# Shaping a nanobody interface against a KTSC domain

Target, a bacterial KTSC domain-containing protein: MEQYANLNGHSGVMRYEISEDAIEIIFNDRSTYLYNAEKPGVKAVAEMQRLARIGMGLETYIQRHVRSDYFRKIR

Starting binder, a 120-residue nanobody: DVQLVESGGGLVQAGGSLRLSCAASGFTFSEEVMYWGRQAPGKGREWVSGIGKDGGRKAYASSVKGRFTISRDNAKNTLYLQMNNLKPEDTALYYCARFLEVDGLYPFYWGQGTQVTVSS

Folding the sequences together gives this model.
Amino acid sequence: MEQYANLNGHSGVMRYEISEDAIEIIFNDRSTYLYNAEKPGVKAVAEMQRLARIGMGLETYIQRHVRSDYFRKIR
Amino acid sequence: DVQLVESGGGLVQAGGSLRLSCAASGFTFSEEVMYWGRQAPGKGREWVSGIGKDGGRKAYASSVKGRFTISRDNAKNTLYLQMNNLKPEDTALYYCARFLEVDGLYPFYWGQGTQVTVSS
Repeated sequence: MEQYANLNGHSGVMRYEISEDAIEIIFNDRSTYLYNAEKPGVKAVAEMQRLARIGMGLETYIQRHVRSDYFRKIR
Repeated sequence: DVQLVESGGGLVQAGGSLRLSCAASGFTFSEEVMYWGRQAPGKGREWVSGIGKDGGRKAYASSVKGRFTISRDNAKNTLYLQMNNLKPEDTALYYCARFLEVDGLYPFYWGQGTQVTVSS
């Protein structure tokens, strides 16, 4: 698990784990979601991986372009 | 007009250091997250480092972590990149950038760039 840099200071994303065509995200309320090539798809996951690494924009991207299209809610 | 003007590049031996500067104008610099990116010959642009508005939060690409330090001086509207222990693979055109949200999308807006060449 990598720490999300949260460069603007306002994101609820805490940590993430990047794997091939997938990303697992832990939010500040401890909820955990898996996103992959099935949901929301390879293109969206690639952008989520990019935003996770640069430390800004991930949560807003999810809210605007992914919404509830996660593969699995883990917690 | 938004302008990002990088400087401080040059030719340096492997193991050496350089400090890049980016002079910003045409926007409220202190209200924006700022970034450095680079483009090596024959390759696409890659993200290098980012810094939060007040300079407290920082992020680095794994290839430069521990060697590069991003900083900013909001009173001078200037972004910095201290590059230590430089390697030939760090040879690239280095850009400062703004990263602005537009309808949930995050395009980079790049400066003109400053060349860094690291000889072996």

Numbering is sequential along each chain and follows no antibody scheme. The site combines a target loop around A5, L7 and N8, a hydrophobic patch of L51, I54 and M56, and a helical stretch bearing T60, Y61, R64 and H65. Initially, binder V33, Y35 and R57 meet the loop, W47, F99 and F108 cover the patch, and CDR3 residues D103, L105 and Y106 reach the helix.

All structures and effects on binding are computed predictions, presumably reasonable but not measured. Mutations are always in the binder, and each mutant is compared with its parent, the best design so far.

## 1. K58L

K58L leaves predicted affinity about the same. In this CDR2 position, lysine and leucine both only graze target A5 and L7. Binder Y35 gains packing against target I54 without evident benefit, and the parent stays.

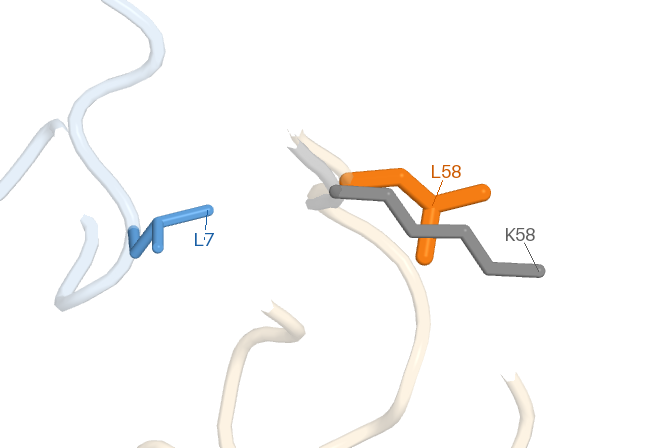
K58L beside target L7, with the old side chain gray, the new one orange and the target blue. Each close-up shows one of several predicted models, with close polar atoms joined by dashes; some don't hold up in repeat predictions, and the text doesn't count them.

## 2. Y35L, G50Y, G52L, R57K

With Y35L in CDR1 and G50Y, G52L and R57K in CDR2, the modelled interface deteriorates sharply. In the parent, all these positions lie by target L7, and R57 hydrogen-bonds to the backbone of target A5 and N6. The mutant cannot be placed reliably and is dropped. Replacing glycines with bulky residues may crowd the loop, but no single cause is isolated.

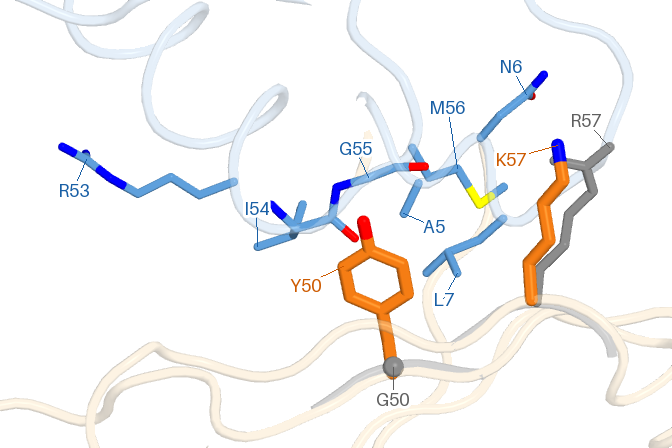
R57K and G50Y, overlaid on the parent's pose, near target A5, N6, L7 and I54.

## 3. R57W, A59D, F99V, Y106Q

Combining R57W and A59D in CDR2 with F99V and Y106Q in CDR3 greatly decreases predicted affinity. The parent's F99 covers target L51, I54 and M56, while its Y106 rests on target L51, G57 and T60. Losing both rings, along with the arginine that holds the loop, plausibly explains why no dependable binding mode emerges. The parent is kept.

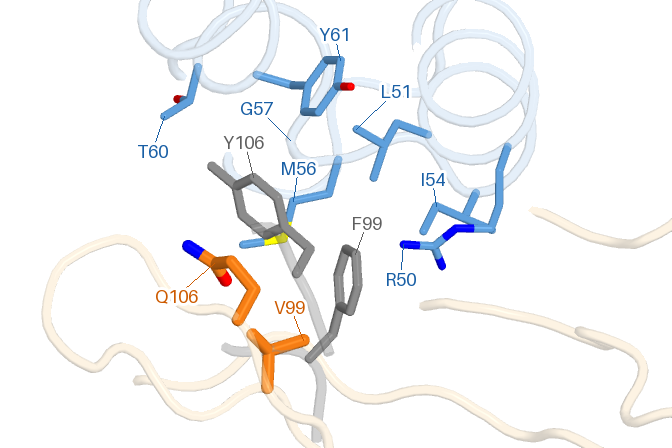
Y106Q and F99V, overlaid on the parent's pose, near target L51, I54, M56 and T60.

## 4. Y35P, G52I, E101A, G104Y

The modelled interaction gets much weaker with Y35P, G52I, E101A and G104Y. Of the original residues, only Y35 packs substantially, against target L7. The mutant's placement is uncertain, and it is discarded. Proline could disturb the strand, and the lost glycines could alter the CDR loops.

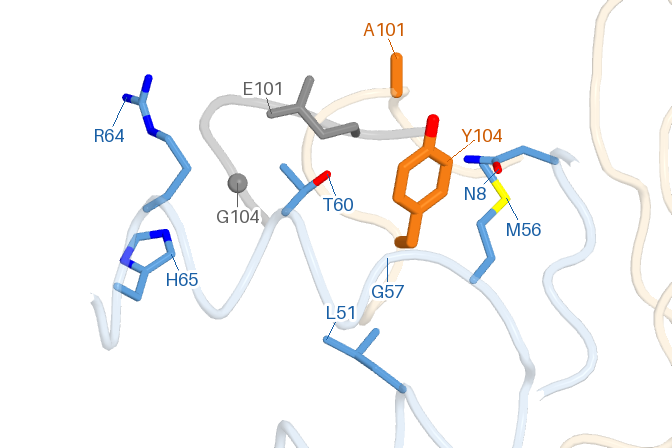
G104Y and E101A, overlaid on the parent's pose, near target T60, R64 and H65.

## 5. G52N

G52N alone decreases predicted affinity. The asparagine packs against target L7, which glycine only brushes, but binder V33 loses target N8 and binder R57 loses target G9. The new contact seems to come at its neighbours' expense, and the parent stays.

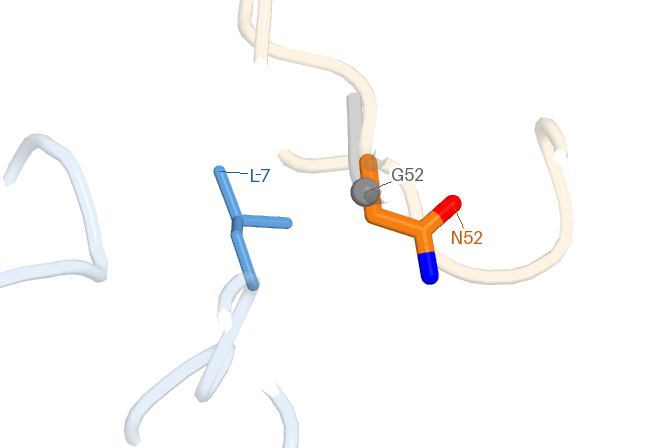
G52N beside target L7.

## 6. G50L, G52V, F99L, G104Y

Together, G50L, G52V, F99L and G104Y make the modelled interaction far weaker. Glycines near the target's loop and helix acquire bulk, while the residue over its hydrophobic patch shrinks. With no trustworthy complex to inspect, these effects cannot be separated, and the set is rejected.

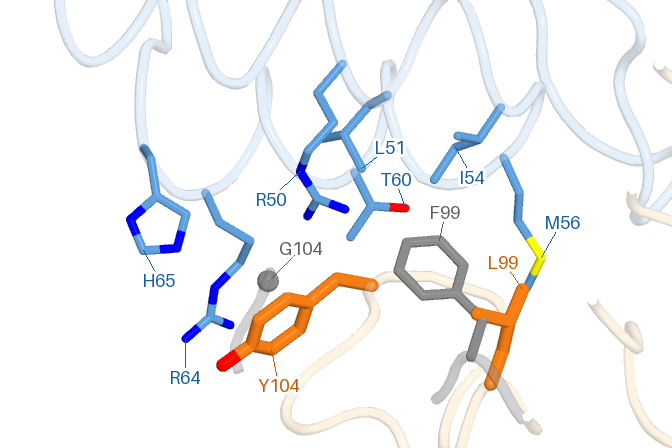
G104Y and F99L, overlaid on the parent's pose, near target I54, M56, R64 and H65.

## 7. V33Y

The modelled interface deteriorates with V33Y in CDR1. Tyrosine touches target L7, N8 and M56, as valine does. However, binder Y35 and R57 lose packing on target L7 and N6 respectively, and binder Y106 loses its hydrogen bond to target T60. The larger ring may wedge the surfaces apart, and valine stays.

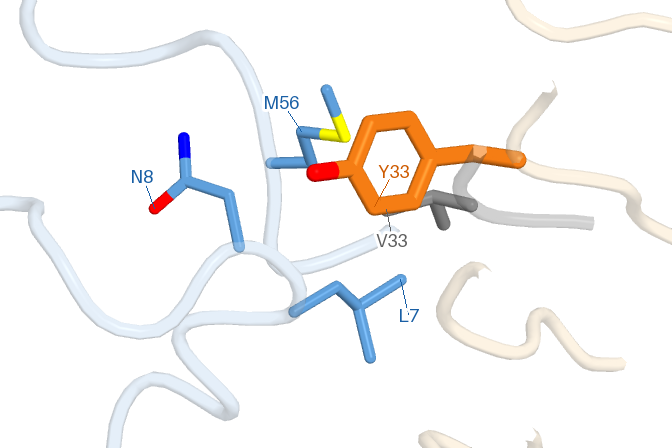
V33Y among target L7, N8 and M56.

## 8. R57D, L105I, Y106L, F108G

Predicted affinity decreases steeply with R57D, L105I, Y106L and F108G. The original residues span the site, from R57 on the target loop to F108 on target I54 and L105 on target Y61 and H65. Weakening several regions at once probably accounts for the lack of a reliable arrangement. None of these mutations is kept.

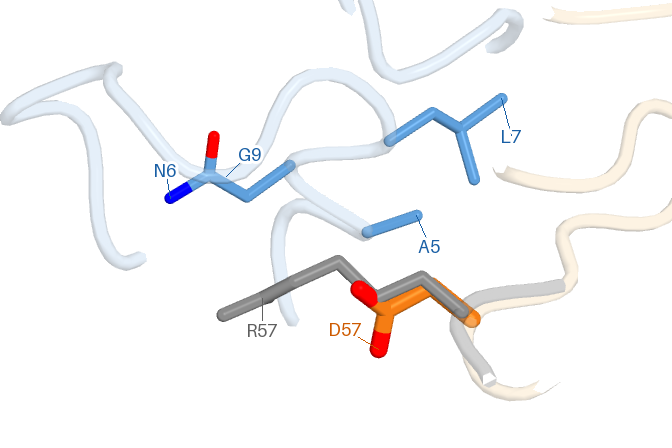
R57D beside target A5, N6, L7 and G9.

## 9. I51W

I51W in CDR2 makes the modelled interaction much weaker. Isoleucine hardly reaches target L7, so direct contacts do not explain why the mutant has no convincing placement. Tryptophan may disrupt the nanobody's own packing beneath CDR2. Isoleucine is retained.

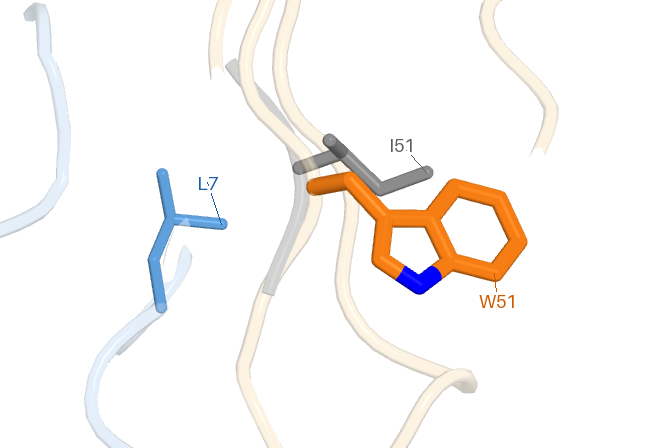
I51W with target L7.

## 10. V33R

V33R brings a large decrease in predicted affinity. Valine nestles against target L7, N8 and M56, whereas the arginine mutant finds no settled position and is dropped. A long, charged side chain seems ill suited to this largely nonpolar spot, which also disfavors tyrosine.

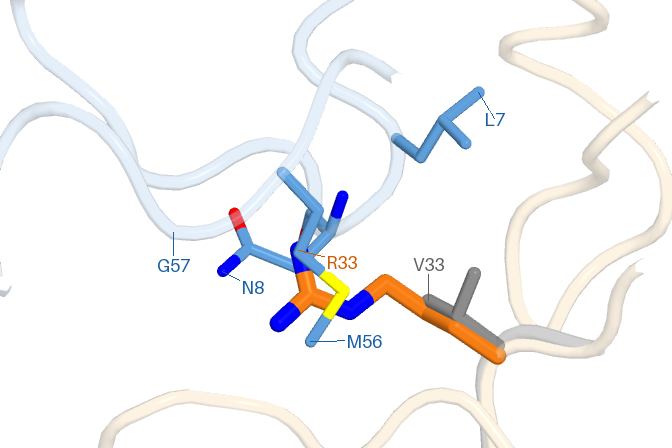
V33R, overlaid on the parent's pose, near target L7, N8, M56 and G57.

## 11. D103Q

The modelled interaction is about as strong with D103Q in CDR3. The backbone hydrogen bond to target H65 gives way to glancing contact with target R64 and H65, suggesting that this bond contributes little here. The parent stays.

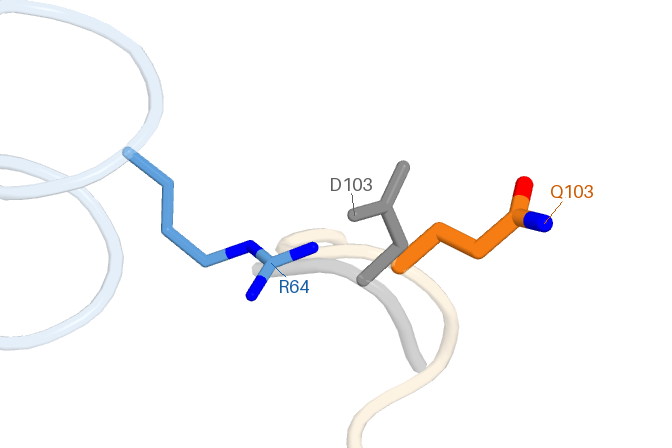
D103Q beside target R64.

## 12. G52N, R57K, K58A, L105H

With G52N, R57K and K58A in CDR2 and L105H in CDR3, the modelled interface improves, and this mutant becomes the parent. H105 preserves leucine's packing on target Y61 and H65 and adds a hydrogen bond to H65, which leucine's side chain cannot make. N52 packs against target L7. K57 keeps the hydrogen bond to the target A5 backbone and lies against A5 and L7, releasing N6 and G9, while A58 remains peripheral. Elsewhere, binder Y35 gains target I54, and binder V33 loses target N8.

Because G52N alone is unfavorable, its companions may either accommodate it or outweigh its cost. No individual mutation can take the credit.

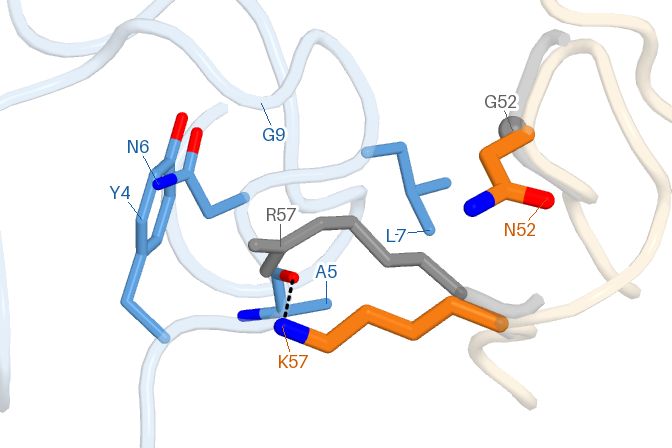
R57K and G52N beside target Y4, A5, N6, L7 and G9.

## 13. Y106F

Y106F has little effect on predicted affinity. Either residue hydrogen-bonds through its backbone to target R50 and packs on target G57 and T60, though phenylalanine trades target M56 for L51 and Y61. Hydrogen bonding to target H65 passes from binder H105 to the binder G104 backbone. The hydroxyl appears dispensable, but the parent keeps tyrosine.

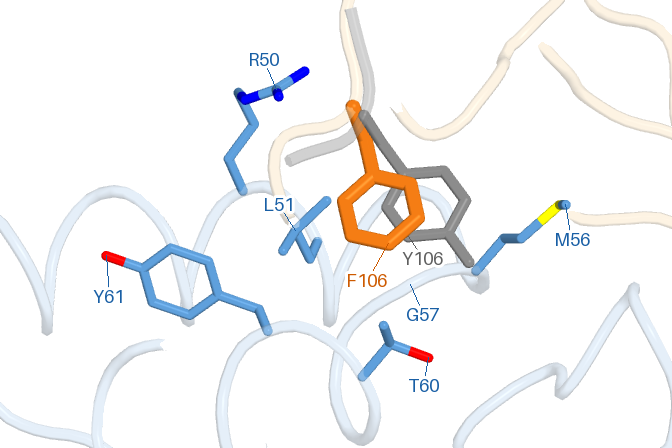
Y106F among target R50, L51, M56, G57, T60 and Y61.

## 14. F99L

F99L greatly increases predicted affinity and is carried forward. Leucine keeps the packing on target I54 and M56 and gives up L51, so contacts alone do not explain the gain. A smaller, branched hydrophobe may fit the patch with less strain than a rigid ring. The same mutation appears in mutant 6, where its companions or the different parent presumably mask its value.

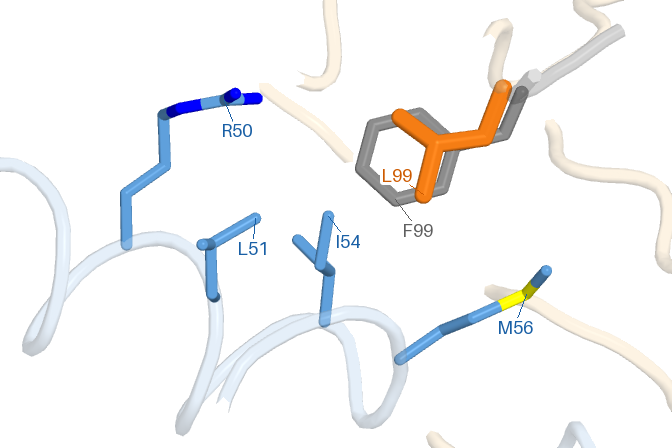
F99L beside target R50, L51, I54 and M56.

## 15. G50P, E101D, Y106R, P107G

The modelled interface deteriorates severely under G50P, E101D, Y106R and P107G. In the current parent, E101 forms a salt bridge with target R64, and Y106 lies against target L51, G57, T60 and Y61. The mutant yields no credible complex and is rejected. A shorter acid, a lost aromatic ring and altered backbone flexibility could each contribute.

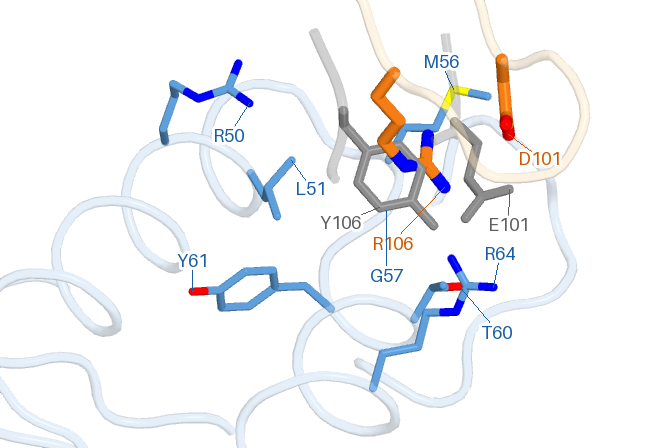
Y106R and E101D near target L51, T60, Y61 and R64.

## 16. L99H

With L99H, the modelled interaction gets far weaker. Histidine still touches target M56 but loses I54, and binder Y35 loses the hydrogen bond it makes to the target I54 backbone in the parent. A polar ring probably suits this greasy patch poorly, and leucine stays.

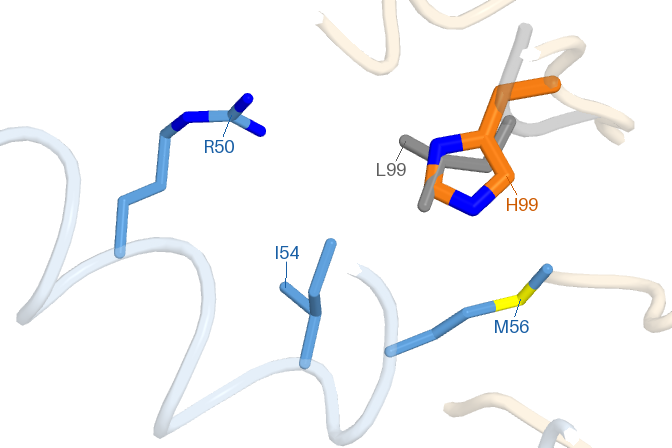
L99H beside target R50, I54 and M56.

## 17. G104D

G104D in CDR3 sharply decreases predicted affinity. Neither residue makes much contact itself, but binder D103 loses its backbone hydrogen bond to target H65, while binder H105 and Y106 lose packing on target H65 and G57 respectively. Glycine, which is retained, likely permits a turn that positions its neighbours.

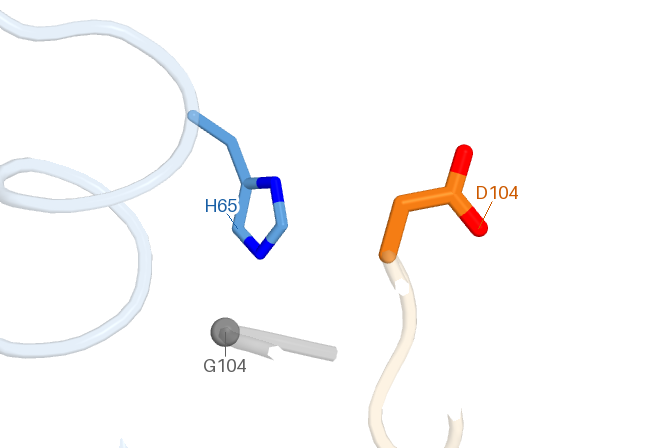
G104D near target H65, with the parent overlaid on the mutant's pose.

## 18. V102D

Predicted affinity holds roughly steady with V102D in CDR3. Neither side chain consistently meets the target. The salt bridge from binder E101 to target R64 disappears, suggesting that it is not essential. The parent stays.

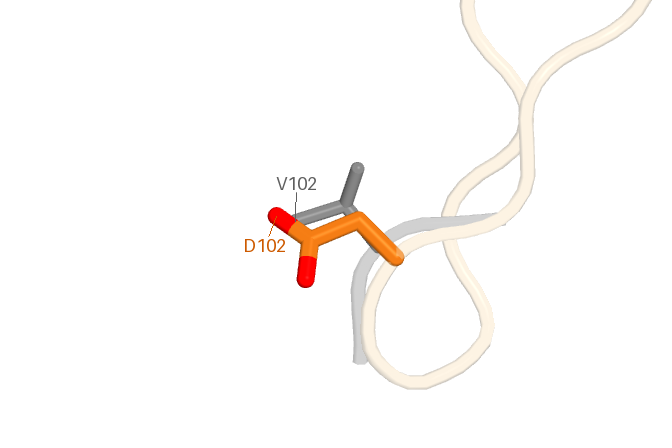
V102D, with no target residue close enough to draw.

## 19. D54G

D54G in CDR2 leaves the modelled interaction essentially unchanged. Neither aspartate nor glycine makes lasting contact with the target, which fits the neutral result. The mutation is not adopted.

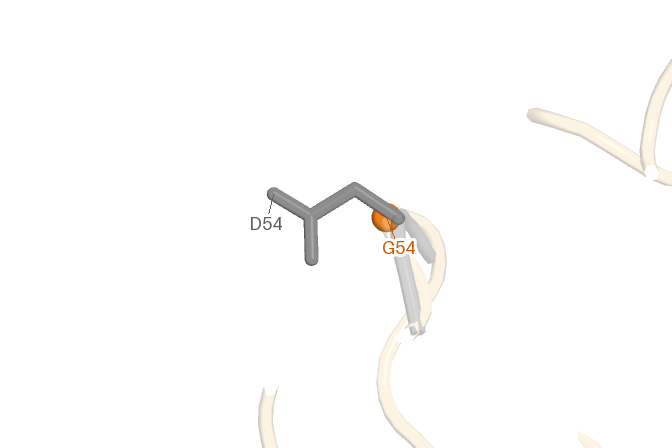
D54G, with no target residue within drawing range.

## What the target wants

The best design is mutant 14, carrying G52N, R57K, K58A, F99L and L105H. Its interface is confidently modelled, and its predicted affinity is far above that of the start.

Final sequence: DVQLVESGGGLVQAGGSLRLSCAASGFTFSEEVMYWGRQAPGKGREWVSGINKDGGKAAYASSVKGRFTISRDNAKNTLYLQMNNLKPEDTALYYCARLLEVDGHYPFYWGQGTQVTVSS

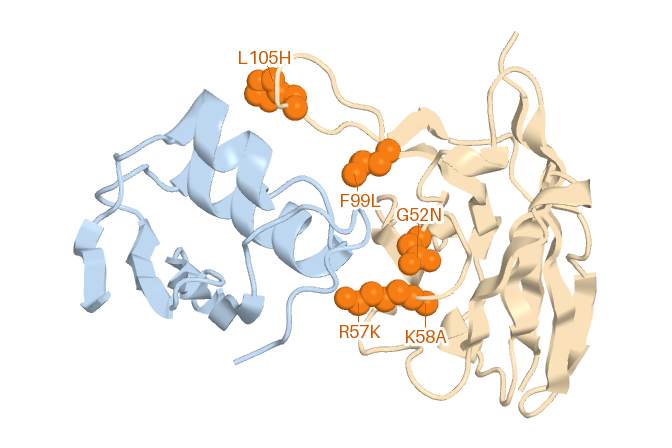
The final complex, with the target pale blue, the binder pale orange and the side chains that differ from the start as orange spheres.

The predictions favor closely fitted hydrophobic cover over target L7, I54 and M56. On the binder, that means compact valine at 33 and leucine at 99, surrounded by aromatic Y35, W47 and F108. An aromatic ring at binder 106, either tyrosine or phenylalanine, extends the packing to target G57 and T60.

At the edges, the predictions favor binder N52, K57, A58 and H105 as a set, with lysine hydrogen-bonding to the target loop's backbone and histidine resting on target H65. Binder positions 54, 58, 102 and 103 tolerate the substitutions tried.

The predictions argue against bulk or charge at binder 33, tryptophan at 51, a polar ring at 99 and replacing glycine at 104. Every mutant that replaces binder G50 also fares poorly, though always alongside other mutations.